The binder covers a mostly helical surface of a DUF2268 domain-containing protein from Bacillaceae, where nonpolar patches lie among charged side chains and short loops. It is a nanobody of 113 residues, numbered sequentially along its chain, as is the target.

Target: MSQIAPMDLYQHRGDLDSFLLKNLSPLVNENTWMKEWKQIAERFQLFKFKELTEGEAEAYSWDAKRVNEIIDETINNARNHLSFDEVTVTVFPAIPFPWHKKLPQSMWTNGFTNGPNNIQIAVLPEPDEDFLSYMIAHELHHAIPCNPIYDLTLDTFSLAEWFKMEGGAEFFSLSLYPDKRWWKDEFTSEVELNYWREAKSVYDSTDGKTKNLFTFGNPKQGIPYMAGYAFAYHLFLAFAEVYPDKTFEDLLLIKPESFLENYQENGLEKM

Starting nanobody: QVQLQESGGGLVQPGGSLRLSCAASGTISRFYPMGWYRQAPGKERELVASIVGPRIINYAESVEGRFTISRDNVKNTLYLQMNSLKPEDTAMYYCRDFRRDSWGQGTQVTVSS

Predicted complex (target, then binder):
């Protein structure tokens, strides 16, 4: 695992392309979602950090040893429940998304799984440690090499596949680290009912605009930011009620439509 | 929405026991991920125990072996059995519903010599 601190980006600001090429190229291959190192740099906005002053770069630093300890502890805990190979974890500085503004600054972390065994996380100084573990556990679930999502392309990746992928990861992470999550208060029962009424007719869709709407939300259309994550978690809760003996490994192999069909028969609308 | 009501707190001697209850009302499923938290004066609220999956129960290191979380699905009630109580366990105890991220009003536990 490796960490690229704001000070590293500042110190190499004169030839940042070469520095990032060297450090990010090992993170891409034929099995990763992002095929070029620049896509990683763009996703984490790493070129923006060359604009910091030295003092800003120092102030943006985190405790690298403690972050490594949290990563190792989280991986060890996850191995009690799922089997997976050695995972590459790379740490970047965080730039908060708009939906972070409803969270304490210590929770302005995020994560991305770029492919099997390949996780990237972004942190701020003094991150909330439980929240960081929750984010890492979510990404570890995605990173399992036998995950069926690695048999899909973007064109075959339906909204239902997305619900299973993210719902499974969220269910796993909140089972291990239930204290904090980034979506709450906005996904009320009324919001969930309205969401489902619209989603149930389109979850087989592979259309990008449909997927973006139901996954990342649009408050102007009555769908909170990141509502898809909350809904997908609720799909798994409803499924676990009916099938409480399924293991995390069992759930990984269950078809997406089985969760949605179960929700139709046993979910919130039926209460 | 689920509404949560804690009970069972009180004054107890060191080494004693208490059983906290959290009654859940409203629309309740058989499975409902829940936890117990406590907040001592001047301290932040901390997770004490959680039951978040059919076979997934977590305890804070400070209470492991002394406290037991359990759930009665017929009564829709979450319990916290607290044995071998110590003065350090003095706090307001809250139950939390993780599905909707909602909280009860709390019940006071005081362990005093």
């Amino acid at each position: 695992m490796s960490q690229i601190a704001p000070m590293d980006l500042y110190q190499h600001r004169g030839d940042l392309d070469s520095f990032l090429l060297k450090n990010l190229s090992p993170l891409v291959n034929e099995n990763t979602w992002m095929k070029e190192w620049k896509q990683i740099a763009e996703r984490f906005q790493l070129f923006k950090f060359k604009e910091l002053t030295e003092g800003e770069a120092e102030a943006y630093s985190w405790d690298a040893k403690r972050v490594n300890e949290i990563i190792d502890e989280t991986i060890n805990n996850a191995r009690n429940h799922l089997s997976f190979d050695e995972v590459t974890v790379t740490v970047f500085p965080a730039i908060p998304f708009p939906w972070h503004k409803k969270l304490p600054q210590s929770m302005w972390t995020n994560g991305f799984t770029n492919g099997p065994n390949n996780i990237q996380i972004a942190v701020l100084p003094e991150p909330d440690e439980d929240f960081l573990s929750y984010m890492i556990a979510h990404e570890l679930h995605h990173a399992i090499p036998c995950n069926p999502i690695y048999d899909l392309t973007l064109d075959t990746f339906s909204l239902a596949e997305w619900f299973k992928m993210e719902g499974g990861a969220e269910f796993f992470s909140l089972s291990l680290y239930p204290d904090k999550r980034w979506w709450k208060d906005e996904f009320t029962s009324e919001v969930e009912l309205n969401y489902w009424r619209e989603a149930k007719s389109v979850y087989d869709s592979t259309d990008g605009k449909t997927k973006n709407l139901f996954t990342f939300g649009n408050p102007k259309q009555g769908i909170p930011y990141m509502a898809g994550y909350a809904f997908a978690y609720h799909l798994f809760l409803a499924f676990a009620e009916v099938y409480p003996d399924k293991t995390f490994e069992d759930l990984l192999l269950i078809k997406p439509e089985s969760f949605l069909e179960n929700y139709q028969e046993n979910g919130l609308e039926k209460m | 929405q689920v509404q949560l009501q804690e009970s069972g707190g009180g004054l107890v001697q060191p080494g004693g026991s208490l059983r906290l209850s959290c009654a859940a009302s409203g629309t309740i499923s058989r499975f409902y991920p829940m936890g117990w938290y406590r907040q001592a004066p001047g301290k932040e609220r901390e997770l004490v125990a959680s039951i978040v999956g059919p076979r997934i129960i977590n305890y804070a290191e400070s209470v492991e072996g002394r406290f037991t979380i359990s759930r009665d699905n017929v009564k829709n009630t979450l319990y916290l059995q607290m044995n071998s109580l110590k003065p350090e366990d003095t706090a307001m105890y809250y139950c939390r519903d993780f599905r909707r991220d909602s909280w009860g009003q709390g019940t006071q536990v005081t362990v005093s010599s």

At the start, the nanobody's CDR1 loop meets target E241 and L237, CDR2 rests against S175 and F248, and CDR3 reaches from P178 and D179 to E192 and H234. All structures and outcomes here are computed, so they are predictions of binding rather than measurements. Each step swaps residues in the current lead, the best design so far, and is judged against it.

## Step 1: Position 31

What happens with F to I at position 31, in CDR1?

Result: Predicted binding is much weaker. Binder F31 lies against target E241, whereas the isoleucine variant cannot be placed on the target with confidence. Both side chains are nonpolar, so the branched shape may be the difficulty. The starting design remains the current lead.

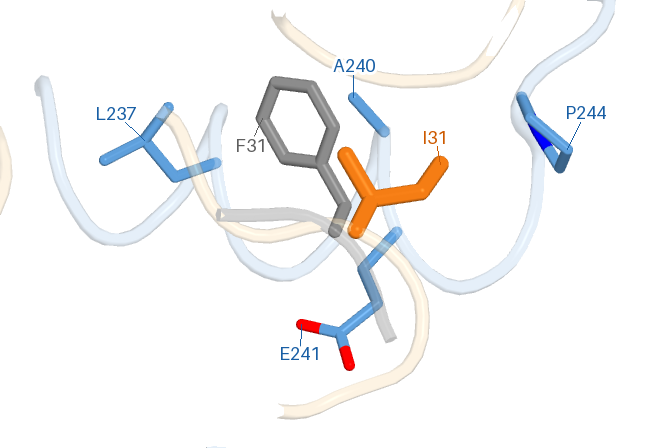
F to I at position 31 near target L237, A240, E241 and P244, with the old side chain gray, the new one orange and target residues blue. Dashes in these pictures mark polar contacts in a single prediction; the text counts only contacts that most of the models share.

## Step 2: Position 99

How does R to Q at position 99, in CDR3, fare?

Result: It underperforms in silico and is dropped. Binder R99 forms a salt bridge with target E192, touches H234 and L237, and hydrogen-bonds to H234 through its backbone. Glutamine is shorter and uncharged, and either difference could explain why no reliable pose emerges.

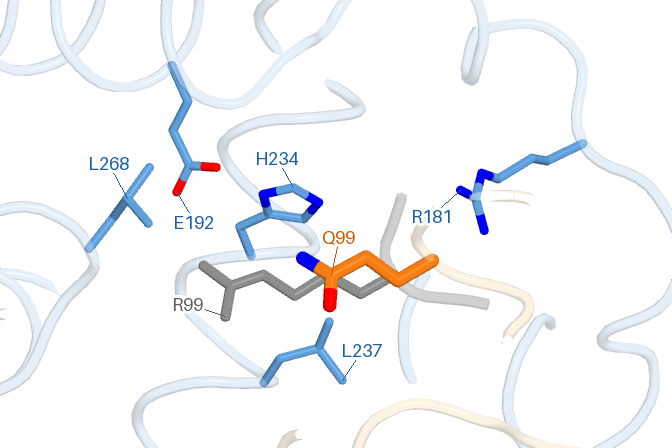
R to Q at position 99, with target E192, H234 and L237.

## Step 3: Position 99

What about R to H at position 99?

Result: Predicted binding is far weaker, and arginine stays. The variant's placement is again uncertain. Histidine's short, mostly neutral ring is probably a poor substitute for a long, positive chain running past target H234 and L237 toward E192.

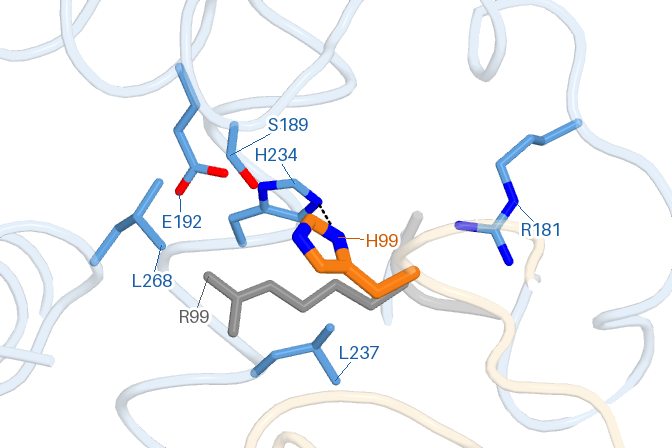
R to H at position 99, with target S189, E192, H234 and L237.

## Step 4: Position 99

And R to K at position 99?

Result: This swap outperforms in silico and becomes the current lead. Binder K99 still touches target H234 and L237, but loses the E192 salt bridge and the backbone hydrogen bond. Binder F31 also leaves target E241, and binder R100 loses its hydrogen bond to H234.

These losses do not explain the gain. The three swaps together suggest that a long, flexible, positive side chain suits this position, even without the salt bridge.

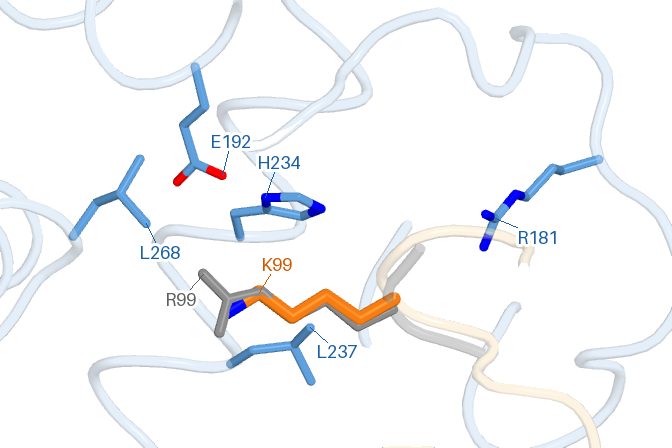
R to K at position 99, with target R181, E192, H234 and L237.

## Step 5: Position 52

What does V to T at position 52, in CDR2, do?

Result: Predicted binding becomes much weaker, so the lead keeps valine. Binder V52 sits against target S175. Threonine has nearly the same shape, with a hydroxyl replacing one methyl, yet yields no dependable pose. In this version of the interface, the hydroxyl may lack a well-placed partner.

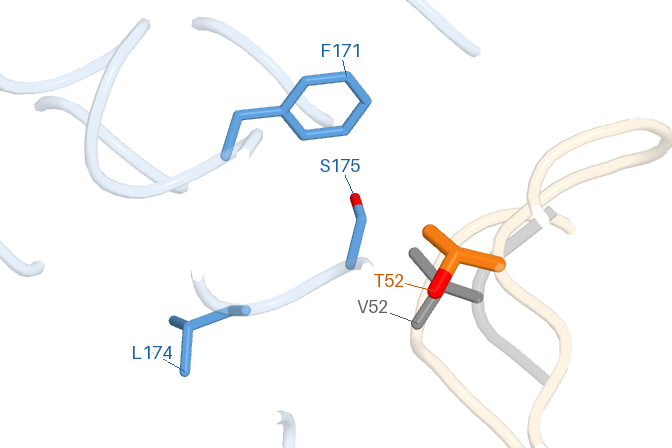
V to T at position 52, with target F171, L174 and S175.

## Step 6: Positions 29 and 100

How do S to F at position 29, in CDR1, and R to E at position 100, in CDR3, fare together?

Result: The pair underperforms badly in silico and is discarded. Binder S29 hydrogen-bonds to target E241, while F29 finds no lasting contact. Binder R100 hydrogen-bonds to target S189 and the F187 backbone and forms a salt bridge with E192. E100 only grazes S189, and its charge could repel E192.

Binder D101 gains a salt bridge with target K184, though binder R96 also comes near that positive charge. Neither swap can be assigned the loss alone.

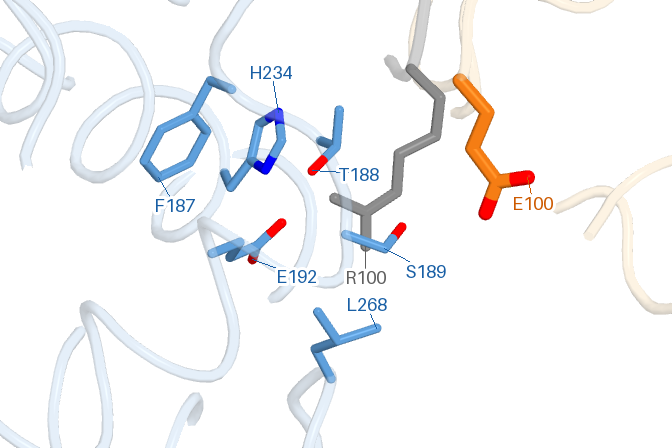
R to E at position 100, with target F187, S189 and E192.

## Step 7: Position 29

What follows from S to D at position 29?

Result: Predicted binding is far weaker, and serine is retained. The variant has no trustworthy pose. The serine hydroxyl can donate a hydrogen bond to target E241, whereas aspartate would probably set one negative charge against another.

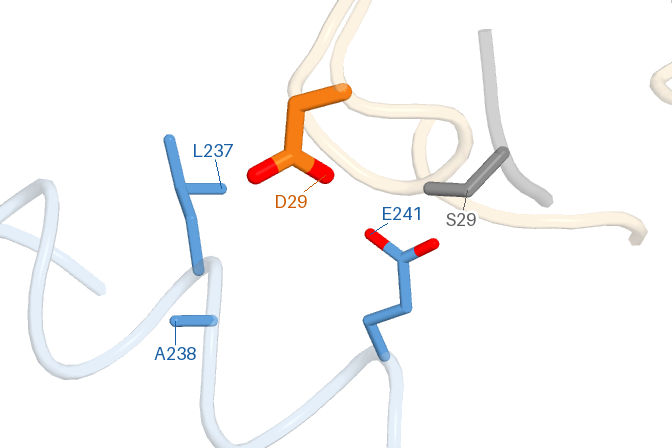
S to D at position 29, laid onto the earlier design's pose, with target L237, A238 and E241.

## Step 8: Position 31

How does F to L at position 31 compare?

Result: It underperforms by a wide margin in silico, leaving the lead unchanged. Binder F31 now rests on target A240 and P244, and with leucine the complex cannot be modelled reliably. As with isoleucine, a branched nonpolar chain seems unable to stand in for the flat ring.

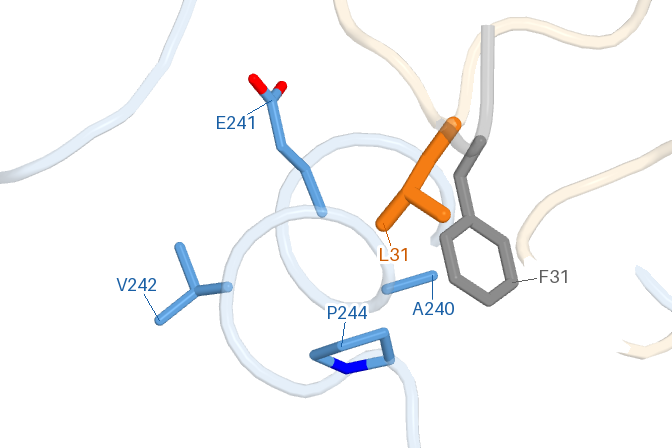
F to L at position 31, with target A240, E241 and P244.

## Step 9: Position 56

What comes of I to Q at position 56, in CDR2?

Result: Predicted binding is stronger, and this becomes the current lead. Binder I56 touches target S175 and F248. Q56 keeps F248, trades S175 for F171 and hydrogen-bonds to the K246 backbone. Glutamine plausibly suits this spot because its carbon chain can lie against aromatic rings while its amide reaches a polar partner.

The pose also shifts, which may contribute. Binder R30 leaves target P244 and gains a salt bridge with E241, which binder F31 touches again. Binder S29 loses its E241 hydrogen bond, and binder P33 leaves L237.

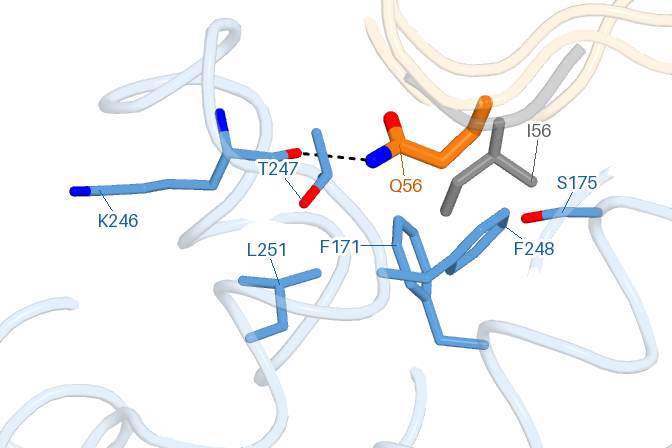
I to Q at position 56, with the old binder laid onto the new pose beside target F171, S175, K246 and F248.

## Step 10: Positions 30 and 33

What happens when R to Y at position 30 accompanies P to M at position 33, both in CDR1?

Result: Much weaker binding is predicted, and neither swap is kept. Binder R30 forms a salt bridge with target E241, and binder P33 nestles against target P178. The variant's position on the target is unresolved. Tyrosine removes the charge and methionine removes proline's backbone restraint, so either or both could be responsible.

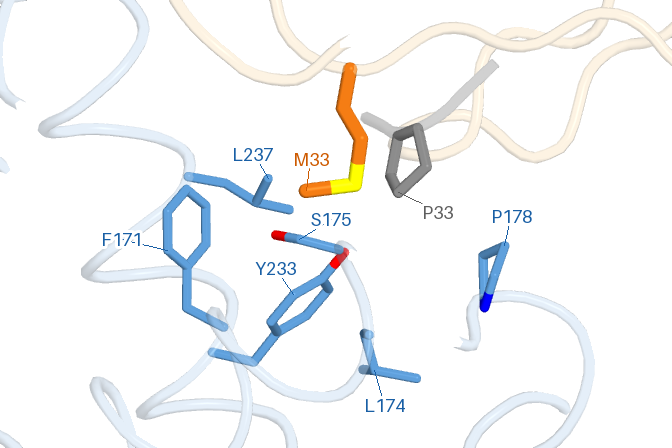
P to M at position 33, with target F171, S175, P178 and L237.

## Step 11: Position 55

How does R to N at position 55, in CDR2, turn out?

Result: The variant strongly underperforms in silico and is set aside. Binder R55 stretches along target D245, K246 and T247 and hydrogen-bonds to the D245 backbone. N55 bonds to the backbones of both P244 and D245 but loses that extended contact. Arginine's length, and perhaps its charge, appears to matter more than an extra hydrogen bond.

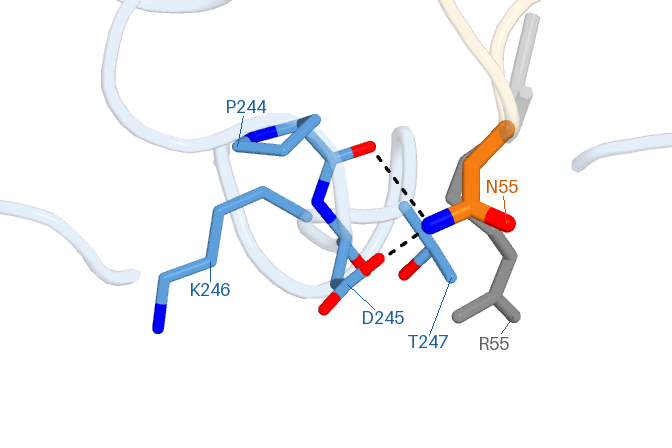
R to N at position 55, with target P244, D245, K246 and T247.

## Step 12: Position 98

What is the effect of F to M at position 98, in CDR3?

Result: Predicted binding is far weaker, so phenylalanine stays. Binder F98 covers target P178 and D179 and makes a backbone hydrogen bond to R181. M98 keeps only P178. Binder Y37 gains contact with D179, but binder P33, V52 and N58 lose their links to target P178, S175 and N77, respectively. The broad, rigid ring may help seat the surrounding interface.

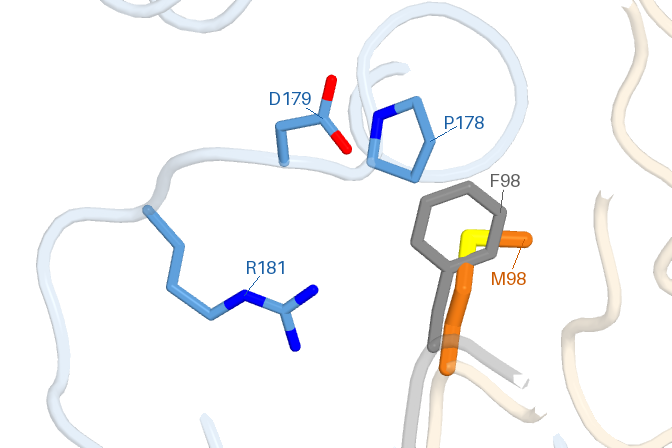
F to M at position 98, with target P178, D179 and R181.

## Step 13: Position 50

What does S to T at position 50, in CDR2, bring?

Result: Predicted binding is about the same, and the lead keeps serine. Both residues hydrogen-bond to the backbone of target S175. Binder T50 adds contact with target P178 while binder L47 loses it, an exchange that may cancel out.

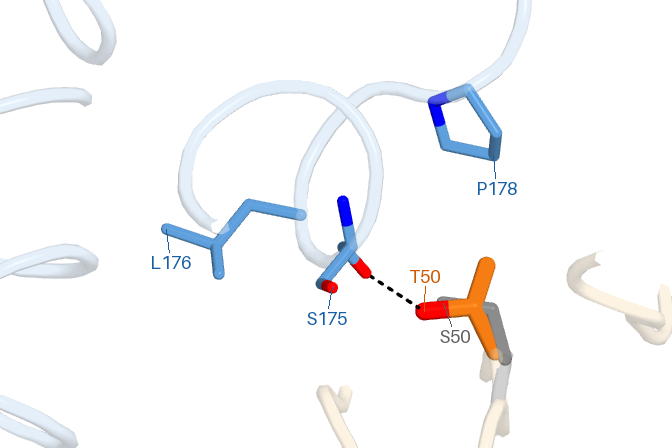
S to T at position 50, with target S175, L176 and P178.

## Step 14: Position 32

And Y to F at position 32, in CDR1?

Result: The two designs perform comparably in silico, and tyrosine is retained. Binder Y32 touches target R181, Y233, H234 and L237, and F32 keeps all but H234. The hydroxyl therefore seems to add little to what the ring provides.

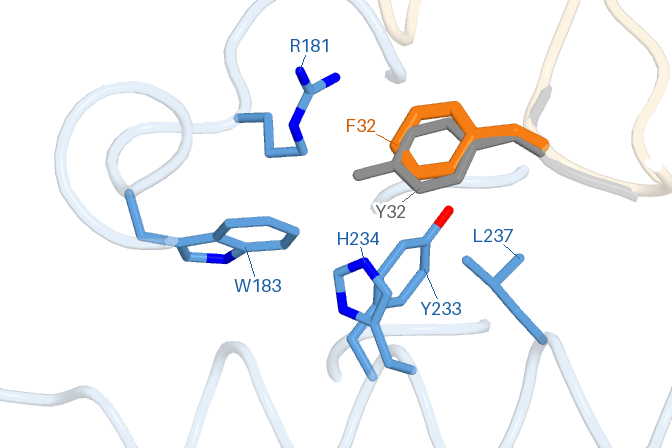
Y to F at position 32, with target R181, Y233, H234 and L237.

## Step 15: Positions 31 and 52

How do F to S at position 31 and V to T at position 52 fare together?

Result: The pair outperforms in silico, and both swaps enter the current lead. Binder F31 touches target A240, E241 and P244. The smaller S31 lies against L237 and A240, hydrogen-bonds to the L237 backbone, and bonds to E241 through both side chain and backbone. Binder S29 and R30 also gain hydrogen bonds to E241, while binder Y32 loses target H234.

Binder V52 touches target F171 and S175. T52 keeps F171 and hydrogen-bonds to S175. This swap fares poorly alone in step 5, so its effect appears to depend on context, perhaps S31 or the pose adopted with Q56. The gain cannot be credited to either swap separately.

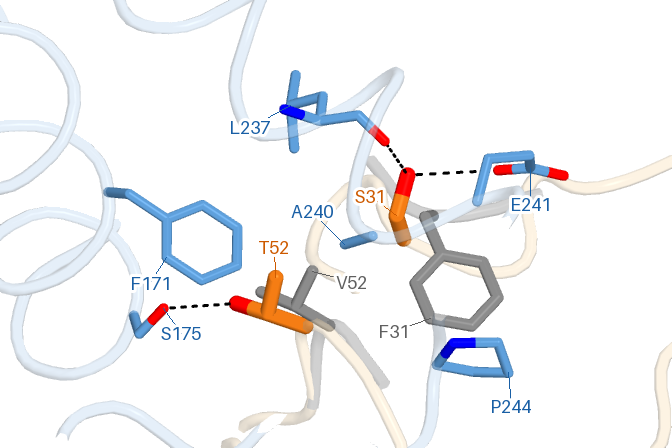
F to S at position 31 and V to T at position 52, with target F171, S175, L237, A240 and E241.

## Step 16: Position 58

What happens with N to D at position 58, in CDR2?

Result: Predicted binding is much weaker, and the lead is unchanged. Binder N58 touches target L176 and hydrogen-bonds to its backbone and to N77 and H81. The variant adopts a different pose, with D58 forming a salt bridge to target K101. Aspartate adds a charge and lacks the amide's hydrogen-bond donor, which probably disrupts the original network.

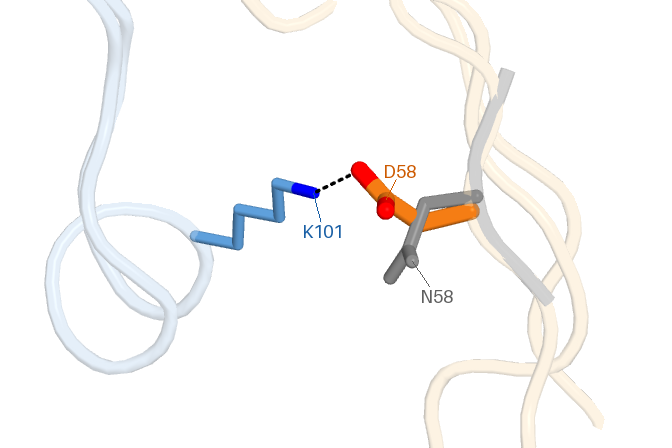
N to D at position 58, with the old binder laid onto the new pose beside target K101.

## What the target wants

The best design comes from step 15 and carries S31, T52, Q56 and K99. Its modelled interface is confident, and its predicted binding is far stronger than the starting nanobody's.

Final nanobody: QVQLQESGGGLVQPGGSLRLSCAASGTISRSYPMGWYRQAPGKERELVASITGPRQINYAESVEGRFTISRDNVKNTLYLQMNSLKPEDTAMYYCRDFKRDSWGQGTQVTVSS

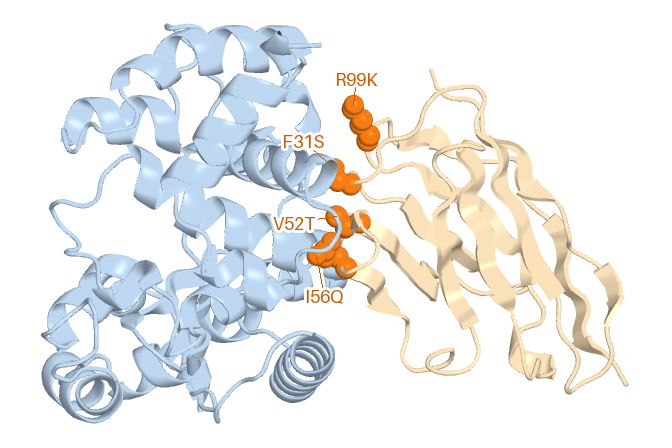
The whole final complex, with the target pale blue, the binder pale orange and side chains that differ from the start as orange spheres.

In CDR1, the predictions favor hydrogen-bond donors around target E241, supplied by binder S29, S31 and the R30 backbone. An aromatic ring at binder position 32 suits target Y233 and L237.

In CDR2, they favor small hydroxyl side chains facing target S175: serine or threonine at 50, and threonine at 52, though the latter is supported only alongside S31 and Q56. Binder R55 supplies length along the target's D245 to T247 loop, Q56 spans its F171, F248 and K246, and N58 offers a neutral amide to N77, H81 and L176.

In CDR3, they favor phenylalanine at 98 over target P178 and D179, the latter also held by binder Y37 and R96, which go untested. Lysine does best at 99, although it shows no steady contact in the final model.

The predictions argue against aspartate at binder positions 29 and 58, branched nonpolar chains at 31, asparagine at 55, methionine at 98, and glutamine or histidine at 99. They also disfavor F29 with E100 and Y30 with M33, each tested only as a pair.